# Fitting a minibinder to acireductone dioxygenase

A tryptophan, the largest of the side chains, sits in a short helical stretch of acireductone dioxygenase from Saccharopolyspora erythraea. It belongs to a site where aromatic and charged residues mingle, and our 84-residue minibinder meets that site mainly through its second helix.

Target sequence: MSLLTVWPDTDAGTVELRTEDPQEITDVLKQFGVSFSRWELRELPERPSSEEVLEAYRAEVDEVIEREGYIKVDAAVMAPSQDPQWPAQAKAAREKFLSEHTHDDDEDRFFARGAGVFYLHIGDRVYAMLCEAGDLLSVPANTTHWFDMGTEPDFVAIRFFHDDDGWVGAFLNTDTAEKFPTFDELMASR

Starting binder: MSEERRLVREMFEALRRKVEEYLREKSDRQSEEYEELFEERFSNLLALIFIFYMYARDKEDQKFFQELADEVSEFRERLRRRLR

Predicted structure:
């Protein structure tokens, strides 16, 4: 189940909202121009290539491109690895995502497999949107956020871009992300 | 060089060395064994490069990560053709 959790940005000990109701999630996030919707899941091989993922979702991808004007689409695949160095590499990369930042292009992500948490810092609140397989989340440009895929990343995600000149991350150098529950903690509490 | 650049560059160099070692030691070049040993590592590396591209702090880092992704993809494609 997709999960939205909301806290004051100064008090991660107070849960102001926790909901798994898709309609409530949609209604809350719509206030900020964030859209949430779901696609029907398609079968994928155990280790799909990016091309296999995009082909499996060709109809949905083409519709989003035409409707929203996206010109680039890609699929990211992360999976458990037999490489003994991979856990440390994944941890180092995760630590980079755990910092508040903005982008100057919209950020759309569909999860074909696995899960991830988008934390949206809007006004005086943090909105943690735990996305899972089937979820499409669209976050407008210039929304302060961070992302957590857990200590053992295992996901397949499709990403959409309007062009290649607007993706410059602006890190805010804050410690806000450190104060809120992690992906692993949110998953454990479900 | 940033820590992100170093990480993915070192990952690629290690992966390249392991592939080259495999190719020297194996005469039967089975595509199933290749997929089991290497495809997930290529996918994970490319996913990390893509993520660092998306979260790059400036255009110089964006260019570095895009060029590295192209190099990794080209190496992967050459390897696939060799193993056909």
């Amino acid at each position: 189940m997709s999960l939205l959790t909301v806290w004051p940005d100064t008090d991660a000990g107070t849960v102001e909202l926790r909901t798994e109701d898709p309609q409530e999630i949609t209604d809350v996030l719509k206030q900020f121009g964030v859209s949430f919707s779901r696609w029907e899941l398609r079968e994928l091989p155990e280790r799909p290539s990016s091309e296999e993922v995009l082909e499996a979702y060709r109809a949905e991808v083409d519709e989003v491109i035409e409707r929203e004007g996206y010109i680039k689409v890609d699929a990211a695949v992360m999976a458990p690895s037999q490489d003994p160095q991979w856990p440390a590499q994944a941890k180092a990369a995760r630590e980079k995502f755990l910092s508040e930042h903005t982008h100057d292009d919209d950020e759309d992500r569909f999860f074909a497999r696995g899960a991830g948490v988008f934390y949206l810092h809007i006004g005086d609140r943090v909105y943690a949107m735990l996305c899972e397989a089937g979820d499409l989340l669209s976050v407008p440009a210039n929304t302060t956020h961070w992302f957590d895929m857990g200590t053992e990343p295992d996901f397949v995600a499709i990403r959409f871009f309007h062009d290649d000149d607007g993706w410059v991350g602006a890190f805010l150098n804050t410690d806000t992300a450190e104060k809120f529950p992690t992906f692993d903690e949110l998953m454990a509490s479900r | 060089m940033s820590e992100e650049r170093r990480l993915v560059r070192e990952m690629f160099e290690a992966l390249r060395r392991k592939v080259e070692e495999y190719l020297r030691e194996k005469s039967d070049r089975q595509s199933e064994e290749y997929e089991e040993l290497f495809e997930e590592r290529f996918s994970n590396l490319l996913a990390l490069i893509f993520i660092f591209y998306m979260y790059a702090r400036d255009k110089e880092d964006q260019k570095f990560f895009q060029e590295l992704a192209d190099e990794v993809s080209e190496f992967r494609e050459r390897l696939r053709r060799r193993l056909r």

All structures and binding outcomes here are computed rather than measured. Each step mutates the working design, the best binder so far, and is judged against it.

## Around the target's Trp167

We begin with M11L, R41K and M54Q, a variant predicted to bind no differently from the starting design. Binder Gln54 hydrogen-bonds to target Arg159, where methionine made only nonpolar contact. Binder Lys41 forms a salt bridge with target Asp83, while Leu11 trades the target's Trp86 for Gln85. These effects may be small or may cancel, and none of the mutations is kept.

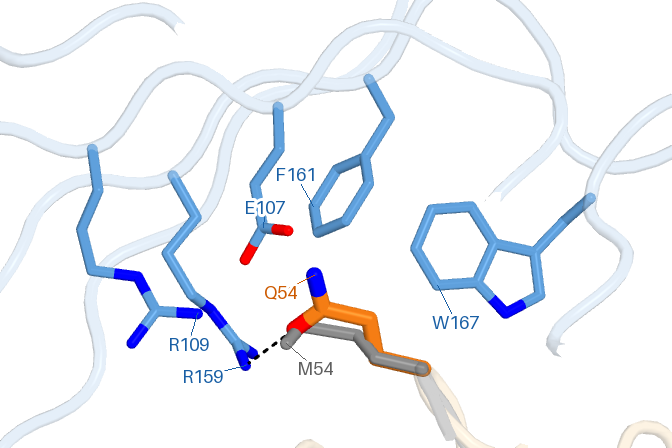
M54Q near target Arg159, Phe161 and Trp167, with the old side chain gray, the new one orange and target residues blue. Only one of the repeated predictions is pictured each time, with dashes for its possible hydrogen bonds; the description keeps to bonds found in a majority of the models.

Modeling suggests that with Q62A the binder gains affinity. Gln62, in its third helix, hydrogen-bonded to the backbone of target Trp167, whereas alanine makes no lasting contact. Meanwhile, binder Met11 picks up target Gln85 and Ala88. The smaller residue may let the binder settle differently, though the local contacts don't explain the gain. Ala62 joins the working design.

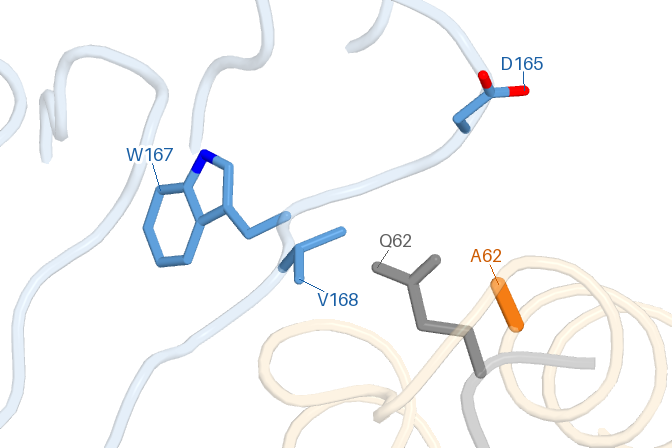
Q62A with target Asp165, Trp167 and Val168.

## The patch around the target's Phe97

The Y55K variant is predicted to perform far worse than the working design. Tyr55, in the binder's second helix, nestles among target Lys96, Phe97, His101, His103, Trp167 and Phe171. Lysine hydrogen-bonds to His101 but loses His103 and Trp167. A positive charge is probably unwelcome in this aromatic patch, especially beside Lys96.

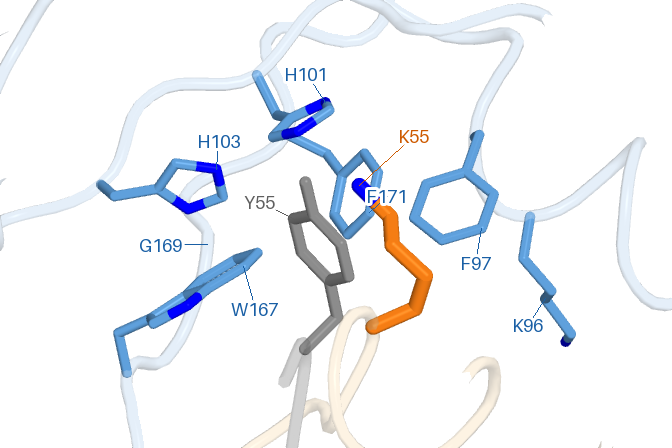
Y55K among target Lys96, Phe97, His101 and Phe171.

Y55L leaves the binder's expected affinity on par with the working design. The pose shifts, and leucine retains only target Lys96, Phe97 and Phe171. Since it also gives up His103 and Trp167, lysine's trouble seems to lie in its charge more than in the missing ring. Tyrosine stays for now.

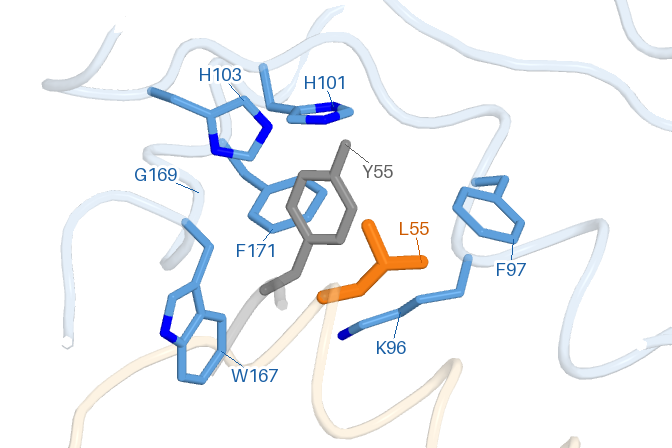
Y55L among target Lys96, Phe97 and Phe171.

## The target's Arg109 and Arg159

The M54E variant is predicted to be a stronger binder than the working design. Methionine lay against target Arg159, Phe161 and Trp167. Glutamate stays beside Trp167, adds a backbone hydrogen bond to it, and forms salt bridges with Arg109 and Arg159 on the target's strands. Pairing with these arginines apparently outweighs the repulsion from nearby target Glu107. Glu54 is carried forward.

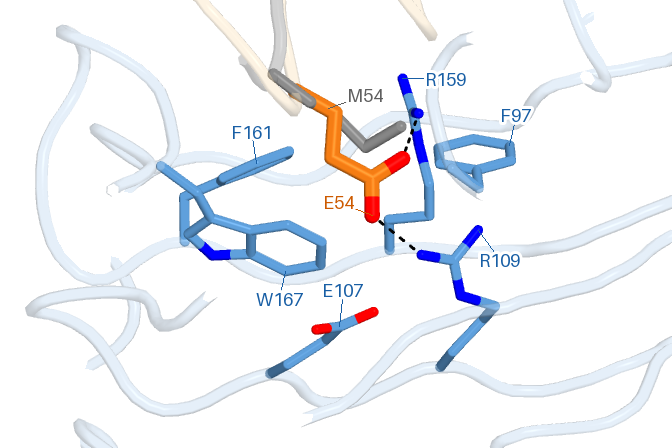
M54E with target Glu107, Arg109, Arg159 and Trp167.

## The target's Lys96 and neighboring surfaces

With E4K, the modeled binder loses a great deal of affinity. Glu4, in its first helix, forms a salt bridge with target Lys96. Lysine still touches that residue, but attraction presumably turns into repulsion. We keep Glu4.

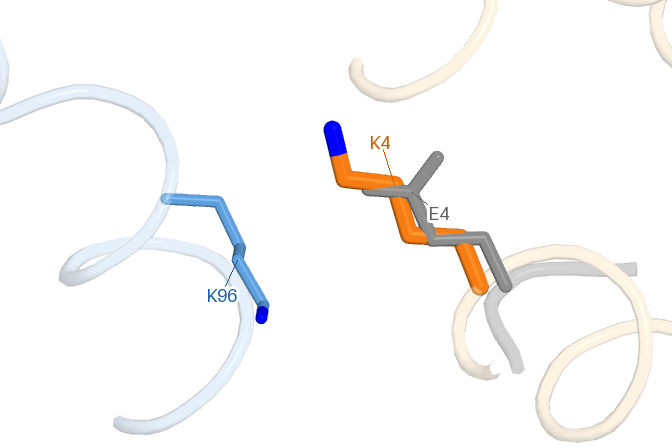
E4K beside target Lys96.

Combining N44T, Y55A and A56V gives a variant predicted to perform far worse, with a shifted pose. Binder Thr44 hydrogen-bonds to target Ser81 but loses asparagine's hold on Met78 and the Ala79 backbone. Binder Ala55 reaches only target Phe97, while Val56 preserves a backbone bond to target Gly169. No single mutation can be blamed, and all are dropped.

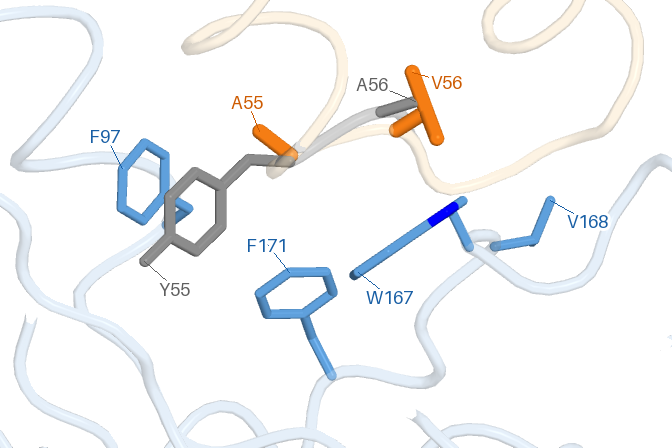
Y55A and A56V near target Phe97, Trp167 and Phe171, with the old binder laid onto the new pose.

E4N is expected to make the binder inferior to the working design, though by less than E4K. Asparagine hydrogen-bonds to target Lys96 in place of the salt bridge. The order of acidic, then neutral, then basic suggests that charge is what counts here, so Glu4 remains.

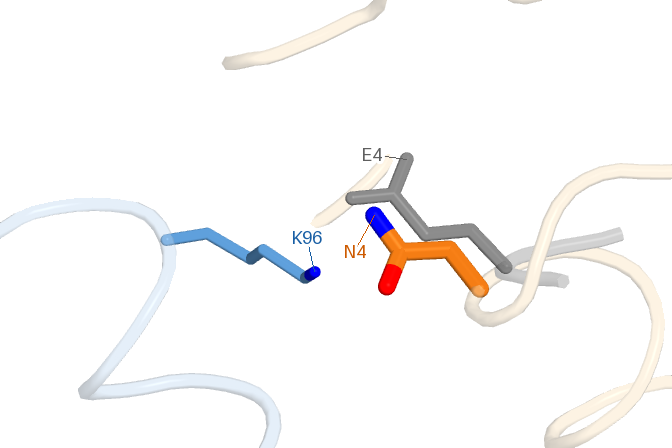
E4N beside target Lys96.

## Back at the target's arginines

The E54N variant is a weaker binder than the working design in the model. Asparagine hydrogen-bonds to target Arg109 and touches Trp167, but the salt bridges are gone, as is contact with Arg159. It is both shorter than glutamate and neutral, so either difference could matter.

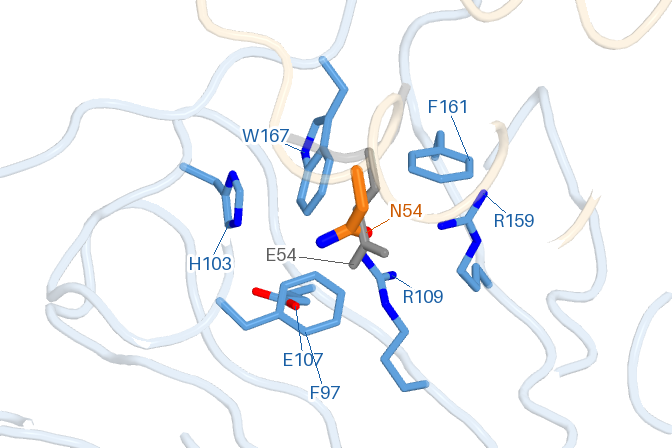
E54N with target Arg109, Arg159 and Trp167.

With E54Q, the binder also loses predicted affinity. Glutamine matches glutamate's reach and hydrogen-bonds to target Glu107, Arg109 and Arg159, yet these bonds appear not to replace the salt bridges. That points to the negative charge itself, and Glu54 stays.

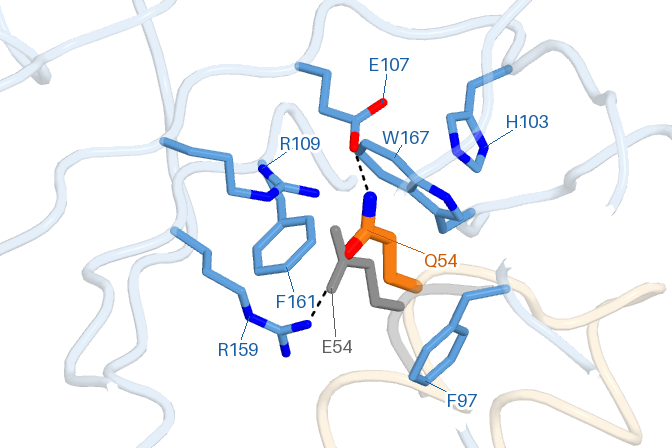
E54Q with target Glu107, Arg109 and Arg159.

## The loops bearing the target's Arg47 and Ser81

The E40K variant is predicted to perform on par with the working design. Glu40, in the binder's second helix, forms a salt bridge with target Arg47 and a hydrogen bond with Ser81. Lysine instead bonds to the target's Pro80 backbone, while binder Glu36 takes over the pairing with Arg47, perhaps cushioning the charge reversal.

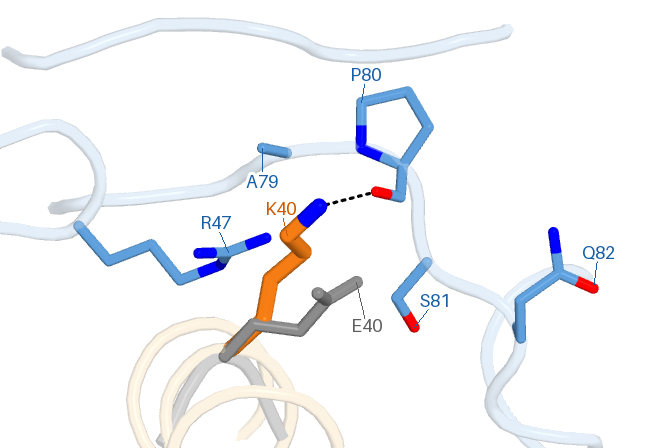
E40K near target Arg47, Pro80 and Ser81.

E40W likewise leaves expected binding about level. Tryptophan gives up glutamate's polar bonds and rests against target Arg47, Val77 and Ala79. This position seems to accept very different chemistry, so a salt bridge in a model need not be essential. With no gain from either substitution, Glu40 stays.

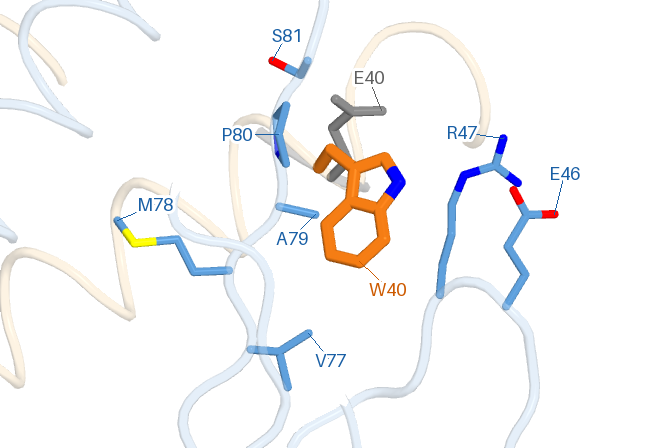
E40W near target Arg47, Val77 and Ala79.

## The middle of the interface

The variant carrying L48E, E54D and A56L is predicted to be a far weaker binder. The model cannot place it reliably, so there are no new contacts to read. Binder Leu48 had lain against target Gln89, Ala92 and Ala93, a largely nonpolar spot where a charge may be costly, and Asp54 has less reach toward the target's arginines. These explanations are guesses, and the set is discarded.

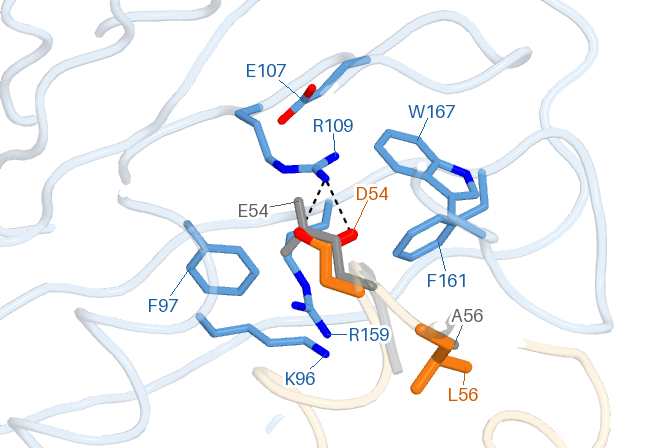
E54D and A56L near target Phe97, Arg109, Arg159 and Trp167.

Modeling suggests that with L7R, Y53I and Y55G the binder gains affinity. Its Leu7 only grazed target Ala92, and Arg7 finds no stable partner. Its Tyr53 touched target Lys72, Asp165 and Gly166, whereas Ile53 merely brushes Trp167. Gly55 keeps only faint contact with the target's aromatic patch.

Elsewhere, binder Ala47 gains target Ala76, Ile51 gains Met149, and Phe52 gains Ala92. Removing bulky rings may let the second helix seat more snugly, but no mutation can be credited alone. All three enter the working design.

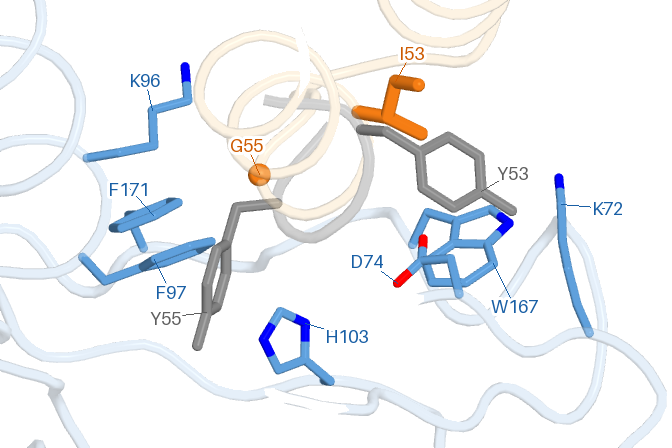
Y55G and Y53I near target Lys72, Phe97, Trp167 and Phe171.

## The binder's first helix

The E4D variant is predicted to perform on par with the working design. Aspartate preserves the salt bridge to target Lys96, suggesting that charge matters more than length here. It offers no advantage and is not adopted.

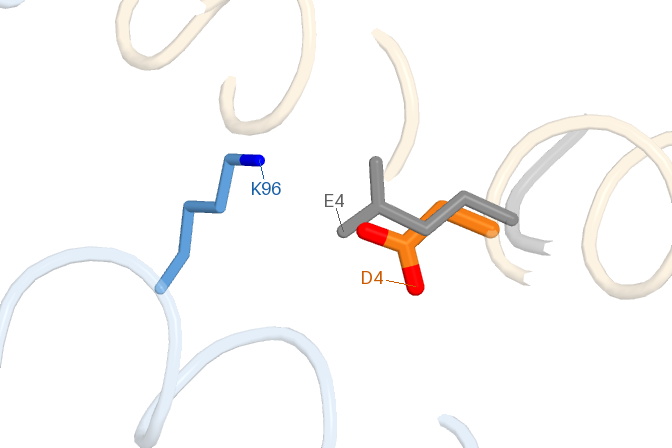
E4D beside target Lys96.

Together, E4D, R7F and S73T leave expected binding about the same. Binder Asp4 again pairs with target Lys96, and Phe7 reaches target Ala88 and Ala92, which arginine did not. Binder position 73 stays clear of the target with either residue. The binder's loop, however, loses contact with target Gly169 and Phe171, possibly offsetting any benefit. The working design is unchanged.

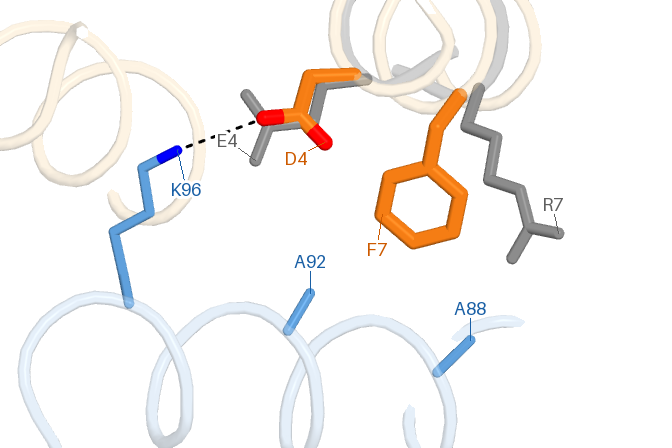
E4D and R7F with target Ala88, Ala92 and Lys96.

## What this target wants

The best design carries L7R, Y53I, M54E, Y55G and Q62A. It is predicted to bind far better than the starting design, with a confidently modeled interface.

Final binder: MSEERRRVREMFEALRRKVEEYLREKSDRQSEEYEELFEERFSNLLALIFIFIEGARDKEDAKFFQELADEVSEFRERLRRRLR

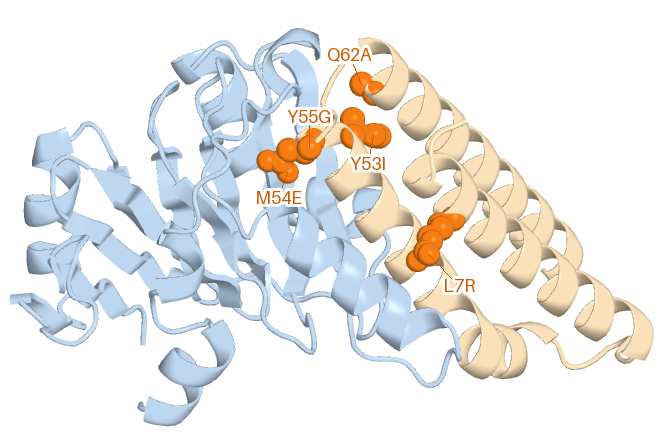
The final complex, with the target pale blue, the binder pale orange and side chains that differ from the start as orange spheres.

The predictions most clearly favor acidic residues at binder positions 54 and 4. Position 54 does best with glutamate, facing target Arg109 and Arg159. Position 4 accepts glutamate or aspartate opposite target Lys96. Neutral amides fall short at both.

The modeled core is nonpolar. Binder Ala47, Leu48, Phe50, Ile51 and Phe52 cover the target from the strand bearing Ala76 to the helix bearing Ala93 and Phe97, with binder Met11 and Asn44 holding the region around target Gln85 and Trp86. These roles rest on contacts, since none of these residues was mutated alone.

Elsewhere, the predictions favor alanine over glutamine at binder position 62 and allow variety at 40. Position 55 tolerates leucine, and glycine in the company of Arg7 and Ile53. They argue against lysine at 4 or 55, both close to target Lys96, and call for caution about placing a charge in the nonpolar core.